# Minibinder changes against a Bacillaceae GNAT acetyltransferase

The target is an acetyltransferase GNAT family protein from Bacillaceae.

Target sequence: MVHNIIHNRFKLREIEENDWKDIHIYASQPIVCQYQTWGPNSEMETKEFVNQVLLDARKVPRSRFSFAVVDVENKRVVGAGEITIRDFINREGEIGYNVNPNYWGMGLATEVAWLLIKFGFEELNLHRIFATCDPRNIGSKKVLERNEMTKEGRIRESILLKDGWRDSLLYSILEQEWKGLNQ

Starting binder sequence: MRVRVWIFTRRGRRIFLDDFTDEEAEEVVRRGDVDSLEEIDEFYDFVVRLARERGVRGFRASDIYTIFIIVD

A model of the two together, with the target as the first chain:
């Protein structure tokens, strides 16, 4: 189990109950959830998210690994990263992340995704890690591409949002590709 | 408890430390609960010393990019 990941001036650690306050700062902002099925969150919705993360972390076998991204200097949670085992038999996981808009433009999301991929391959023994994003979400596409993930395709009308159905781009990275990049 | 430490340097070197005594493992966890930039710097110095004690040399605290602390 990850106790801490120390990366530059940030640390990643298991999400804790009182993180909801800092998480809510960005989870309540429309621009953060522009391409998501959730949000903008009420305080109750943010607390419920944190509570569900805590409950899921206790399941055996554990499939959901959610980390708070902490700005150590400012002592604030400024984002979250998650990897979820979607298939234990086929060793497949999915990553997701969000970063407080005040921390955009620093490459932080790219680094969070990298840390999740590394954790997934090296500690969770995954074979395949995937992510999806809205085709209009240029920032998320760049994060996945910068992590050397392969675009597999476009999943037609896979998600219903308030303004209608939208497609998903599917990206993945394989265990053998990861080992080749990190020899 | 069993503690494992991965160190990744800015030049791409990967260093793995394990086989800690119970006392060392407890100290790694305690010091790894960094809560300031000073504590990060102190932890990096501590990890370099732990590595050196295990014969792992050729990197300094300033070379460290990322540390993973895993508790089994």

All structures and binding changes here are computational predictions, and none has been confirmed by measurement.

## Strand 3 and the target's N-terminal strand

The first mutant is I69N. In the binder's strand 3, I69 forms backbone hydrogen bonds with target H3 and N4 and rests against H3. The predicted consequence of I69N is greatly weakened binding. The mutant has no reliable bound structure, so its contacts are unknown. Asparagine is polar and less suited to a β-strand than isoleucine, which may undermine the pairing between the chains.

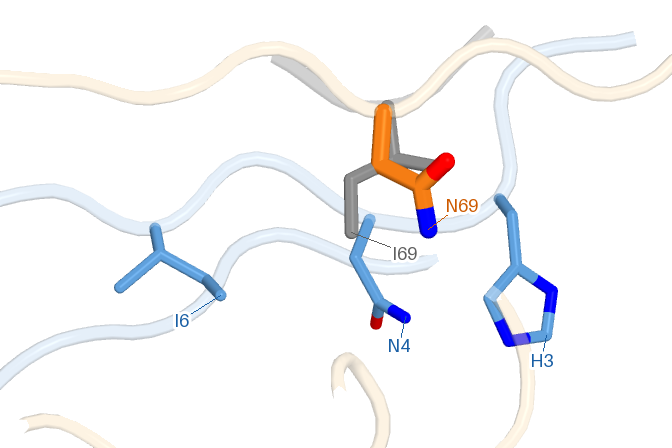
I69N beside target H3, N4 and I6, with the old side chain in gray, the new one in orange and target residues in blue. Dashes in these pictures mark polar contacts in a single prediction; the text follows the consensus of the predictions, so the two can differ.

S62E/I69L changes the same isoleucine together with S62, a loop residue with no consistent target contact. This mutant is predicted to be a worse binder than the best design so far, still the starting sequence. E62 also makes no lasting contact, while L69 pairs with and leans on target N4 but loses H3. Position 69 may need isoleucine's β-branched shape as well as its hydrophobicity, although S62E could share the blame.

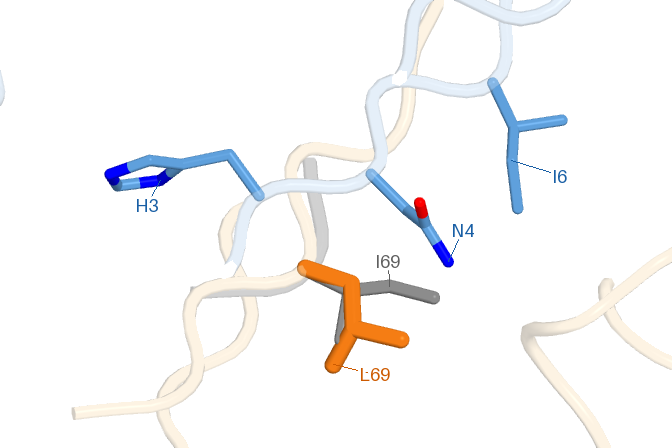
I69L with target H3, N4 and I6.

## Helix 2 and the middle of strand 3

I40L/F68M alters two hydrophobic contacts. I40, in the binder's helix 2, touches target I6 and V72, while F68, in strand 3, lies against target I5, L115, K118 and F119. My read of the prediction is probably a large loss in affinity. L40 keeps only I6, M68 keeps only I5 and K118, and the salt bridge from binder D41 to target R9 disappears. New contacts from binder V34 to target V72 and from binder Y65 to target E111 evidently do not compensate. Poorer hydrophobic fit is a likely cause, but the two changes cannot be separated.

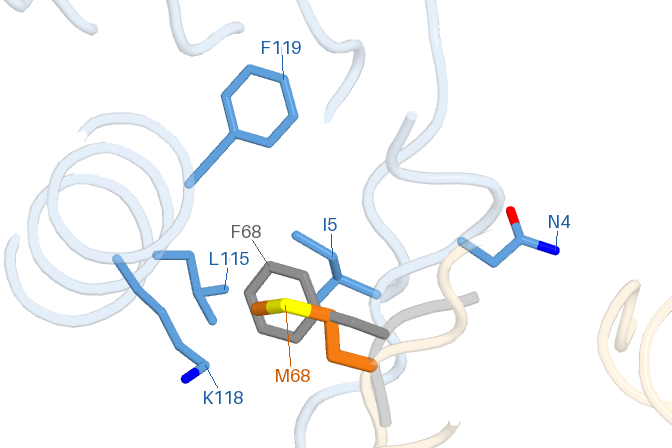
F68M among target N4, I5, L115, K118 and F119.

I40M changes only the helix 2 residue that touches target I6 and V72. The computed consequence is much weaker binding. M40 keeps both neighbours and reaches target R9, and binder D33 gains a salt bridge with target K11, so the contacts do not explain the loss. A compact, β-branched side chain may fit here better than either methionine or leucine.

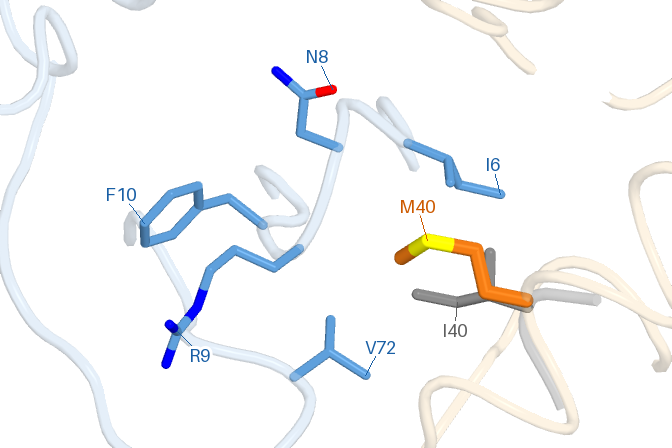
I40M near target I6, N8, R9, F10 and V72.

## The two ends of strand 3

Y65N replaces a tyrosine near the start of strand 3 that rests on target H7. The mutant is predicted to be a better binder than the best design so far, and Y65N is carried forward. N65 only grazes target I6, H7 and N8. Binder D41 loses its salt bridge with target R9, and binder F68 its contact with target F119. These contacts offer no clear reason for the gain, though a smaller polar residue may sit more easily at this edge than a bulky ring.

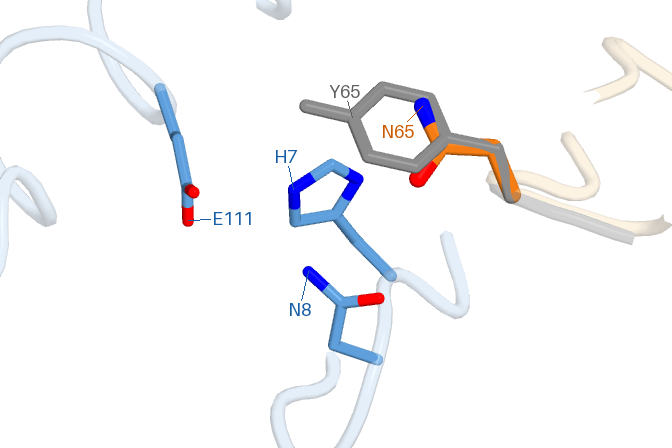
Y65N beside target H7, N8 and E111.

I67L/V71L changes two more strand 3 residues. I67 pairs through its backbone with target I6, and V71 pairs with target M1 while touching H3. I read the prediction as a probable gain in affinity, and both changes join Y65N in the best design so far. The backbone pairing holds, and the longer L71 now also lies against target M1. Binder F8 reaches target E122, binder V29 hydrogen-bonds to target H3, and binder D33 trades its hydrogen bond to H3 for a salt bridge with target K11. Contacts from binder R10 to target N8 and from binder F68 to target L115 are lost. Better coverage of the target's N-terminus may help, but neither change is tested alone.

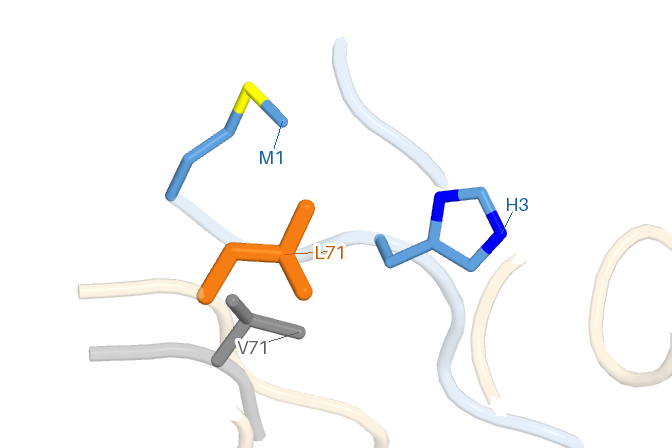
V71L against target M1 and H3.

## The target's helical face

R14M replaces an arginine in the binder's strand 2 that forms a salt bridge with target E122. The expected consequence is sharply weakened binding. M14 merely brushes target K118 and E122. Binder F8 also loses target E122, binder V29 loses its hydrogen bond to target H3, and binder F68 shifts from target F119, which it had regained, to L115. Methionine has much of arginine's length but no charge, so the missing salt bridge is the likely cause.

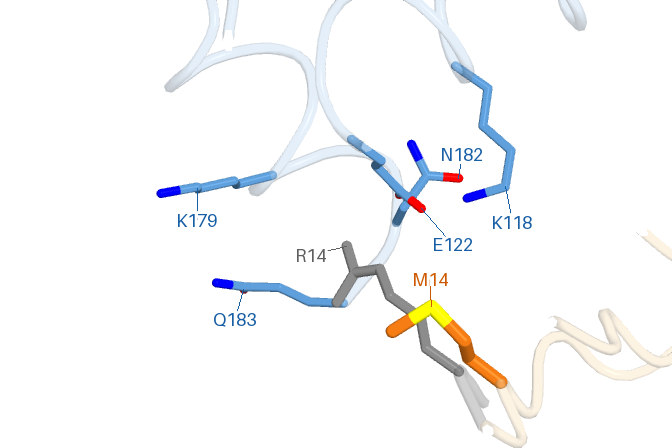
R14M near target K118, E122, K179, N182 and Q183.

L67V/F68I puts β-branched residues at adjacent strand 3 positions. L67 pairs with target I6, and F68 touches target I5, K118 and F119. The mutant is modelled as a far worse binder than the best design so far. V67 keeps the backbone pairing, but I68 falls short of F119. Binder W6, V29 and L37 also lose interactions with target E123, H3 and E73, respectively. As with M68, the aromatic ring may be needed to span the target's strand and helix, though this mutant alone cannot clear L67V.

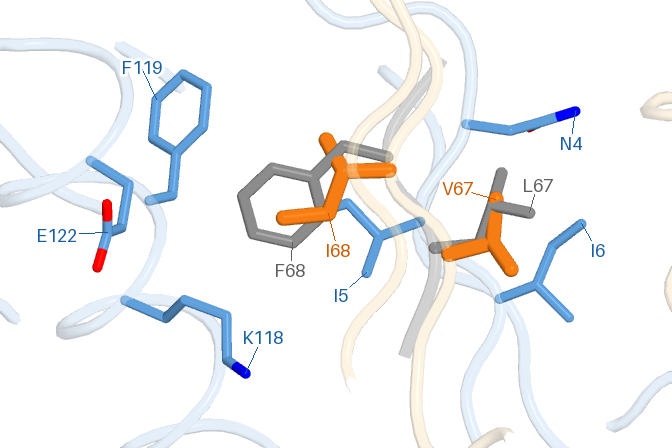
F68I and L67V with target N4, I5, I6, K118, F119 and E122.

## The loop after helix 1, and strands 2 and 3

D35W/S36I changes the loop between the binder's helices. D35 forms a salt bridge with target K11, and S36 makes only glancing contact with target V72. The prediction points to a probable large loss in affinity. No dependable complex emerges. Two bulky hydrophobic residues may crowd the loop or distort the start of helix 2, and either could be responsible.

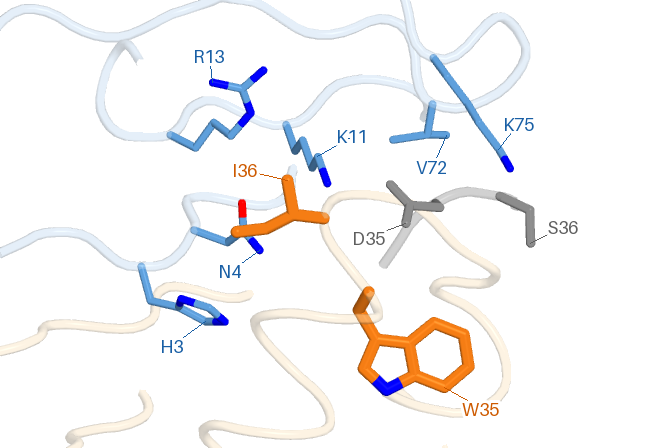
D35W and S36I laid onto the earlier design's pose, near target H3, N4, K11, R13, V72 and K75.

T66V changes a strand 3 threonine that hydrogen-bonds to target H7 and touches target K118. The predicted consequence is severely weakened binding. The mutant cannot be placed on the target with any certainty. Valine has nearly the same shape as threonine, with a methyl in place of the hydroxyl, which suggests that the hydrogen bond to H7 matters.

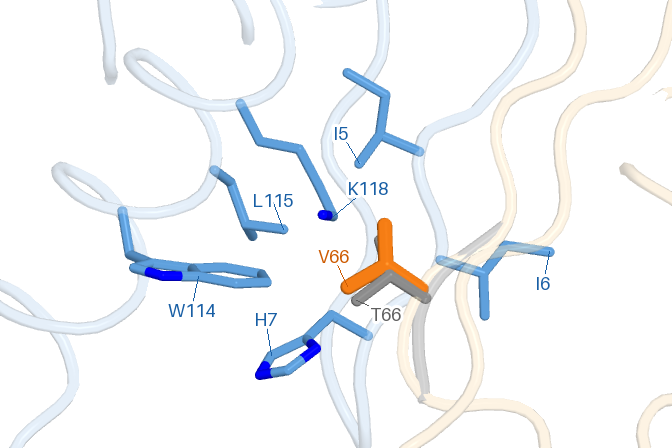
T66V laid onto the earlier design's pose, among target I5, I6, H7, W114, L115 and K118.

G12A/S36Y enlarges two small binder residues. G12, in strand 2, just reaches target N182, and loop residue S36 grazes target V72. This mutant is expected to be a much worse binder than the best design so far. Its bound arrangement is too uncertain to interpret. Both mutants with a bulky residue at 36 fare badly, hinting that the loop prefers a small one, but alanine could also strain a backbone shape that requires glycine at 12.

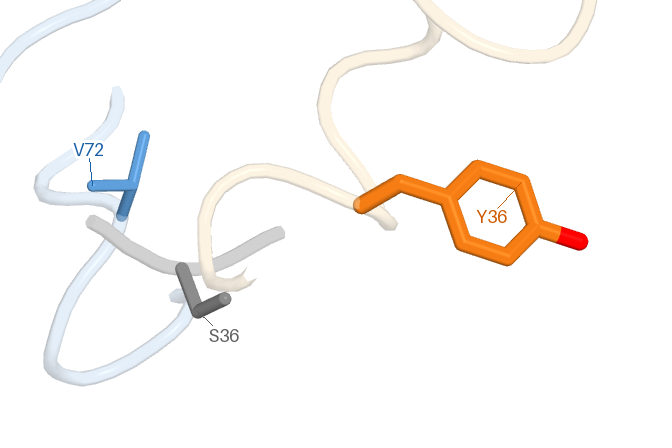
S36Y laid onto the earlier design's pose, beside target V72.

## Around target K11 and the strand pairing

D35N removes the charge from the loop residue that forms a salt bridge with target K11. My read of the prediction is probably no real difference in affinity, and the change is not kept. N35 hydrogen-bonds to K11 and rests against target K75. A neutral polar group of the same size seems able to stand in for the carboxylate.

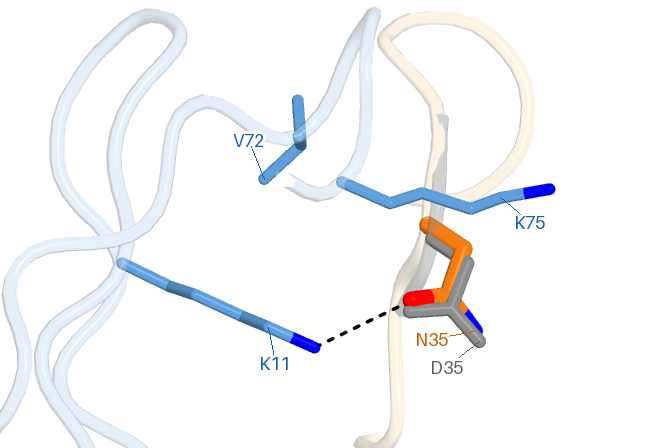
D35N with target K11, V72 and K75.

D35N/L71F again replaces the aspartate paired with target K11, and also changes L71, which pairs with target M1 and touches M1 and H3. The computed consequence is greatly weakened binding. N35 now makes only a backbone hydrogen bond to target K75, and F71 pairs with and touches target V2 instead of M1. Binder I69 gains contact with target N4, but binder V29 loses H3 and binder N65 loses a backbone hydrogen bond to target H7. Since D35N alone is neutral, the likely cause is the larger ring at 71 pushing the strand end out of register.

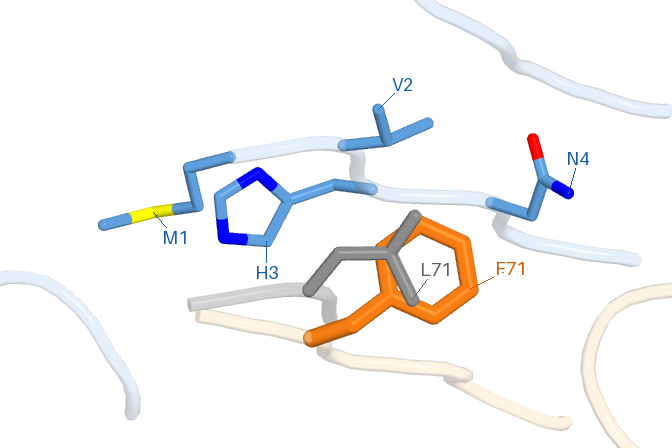
L71F beside target M1, V2, H3 and N4.

I15V/Y44F trims two binder side chains. I15, in strand 2, has no persistent target contact, and Y44, in helix 2, lies against target I6. The mutant is predicted to be a far worse binder than the best design so far. V15 stays clear of the target and F44 still touches I6, while binder N65 loses its hydrogen bond to target H7. So small a shift hardly explains the result. The missing methyl or hydroxyl may support the binder's own fold.

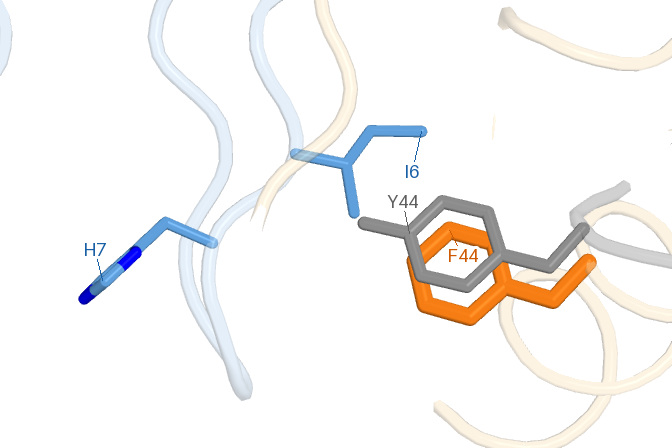
Y44F next to target I6 and H7.

D35N/L67V changes the aspartate that meets target K11 and the leucine that pairs with target I6. I read the prediction as probably no real change in affinity, and neither change is carried forward. N35 hydrogen-bonds to target K11 and K75, and V67 keeps its pairing. Binder R10 and F68 regain target N8 and L115, while binder F8, N65 and L71 lose interactions with target E122, H7 and M1, respectively. Position 67 seems tolerant because it meets the target through its backbone, which points to F68I as the main problem in L67V/F68I.

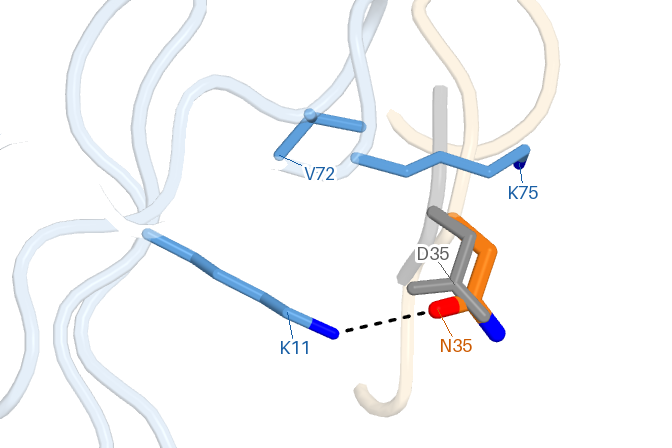
D35N from the D35N/L67V mutant, with target K11, V72 and K75.

## The overall design and the target's preferences

The best design overall is Y65N/I67L/V71L, predicted to bind far better than the starting design through a confidently modelled interface.

Final binder sequence: MRVRVWIFTRRGRRIFLDDFTDEEAEEVVRRGDVDSLEEIDEFYDFVVRLARERGVRGFRASDINTLFIILD

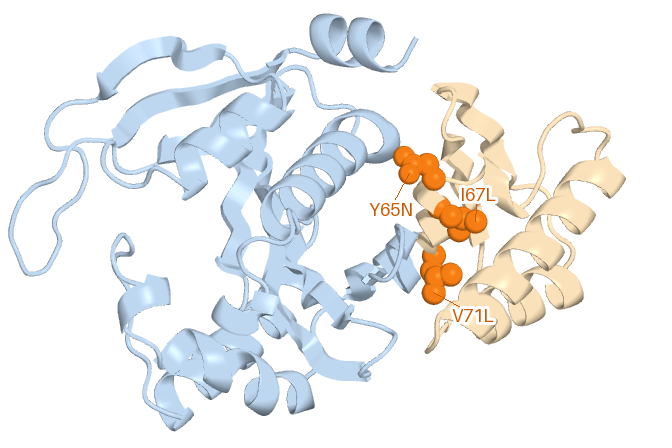
The final complex, with the target in pale blue, the binder in pale orange and side chains that differ from the start as orange spheres.

The predictions favor a binder whose strand 3 pairs with the target's N-terminal strand from M1 to H7. Along the binder strand, they favor a small polar residue at 65, threonine's hydroxyl at 66, an aromatic ring at 68 and isoleucine at 69. Position 67 accepts leucine or valine, and the best design has leucine at 71.

On one flank, the predictions favor arginine at binder position 14 facing target E122, with binder R4 and W6, both untested, meeting target E123. On the other, they favor isoleucine at 40 against target I6 and V72, and aspartate or asparagine at 35 near target K11.

The clearest changes to avoid are removing the charge at 14 or the hydroxyl at 66, and placing methionine at 40, asparagine at 69 or phenylalanine at 71. Replacing F68, adding bulk at 12, 35 or 36, and trimming I15 or Y44 also look unfavorable in the predictions, though that evidence comes only from combined changes.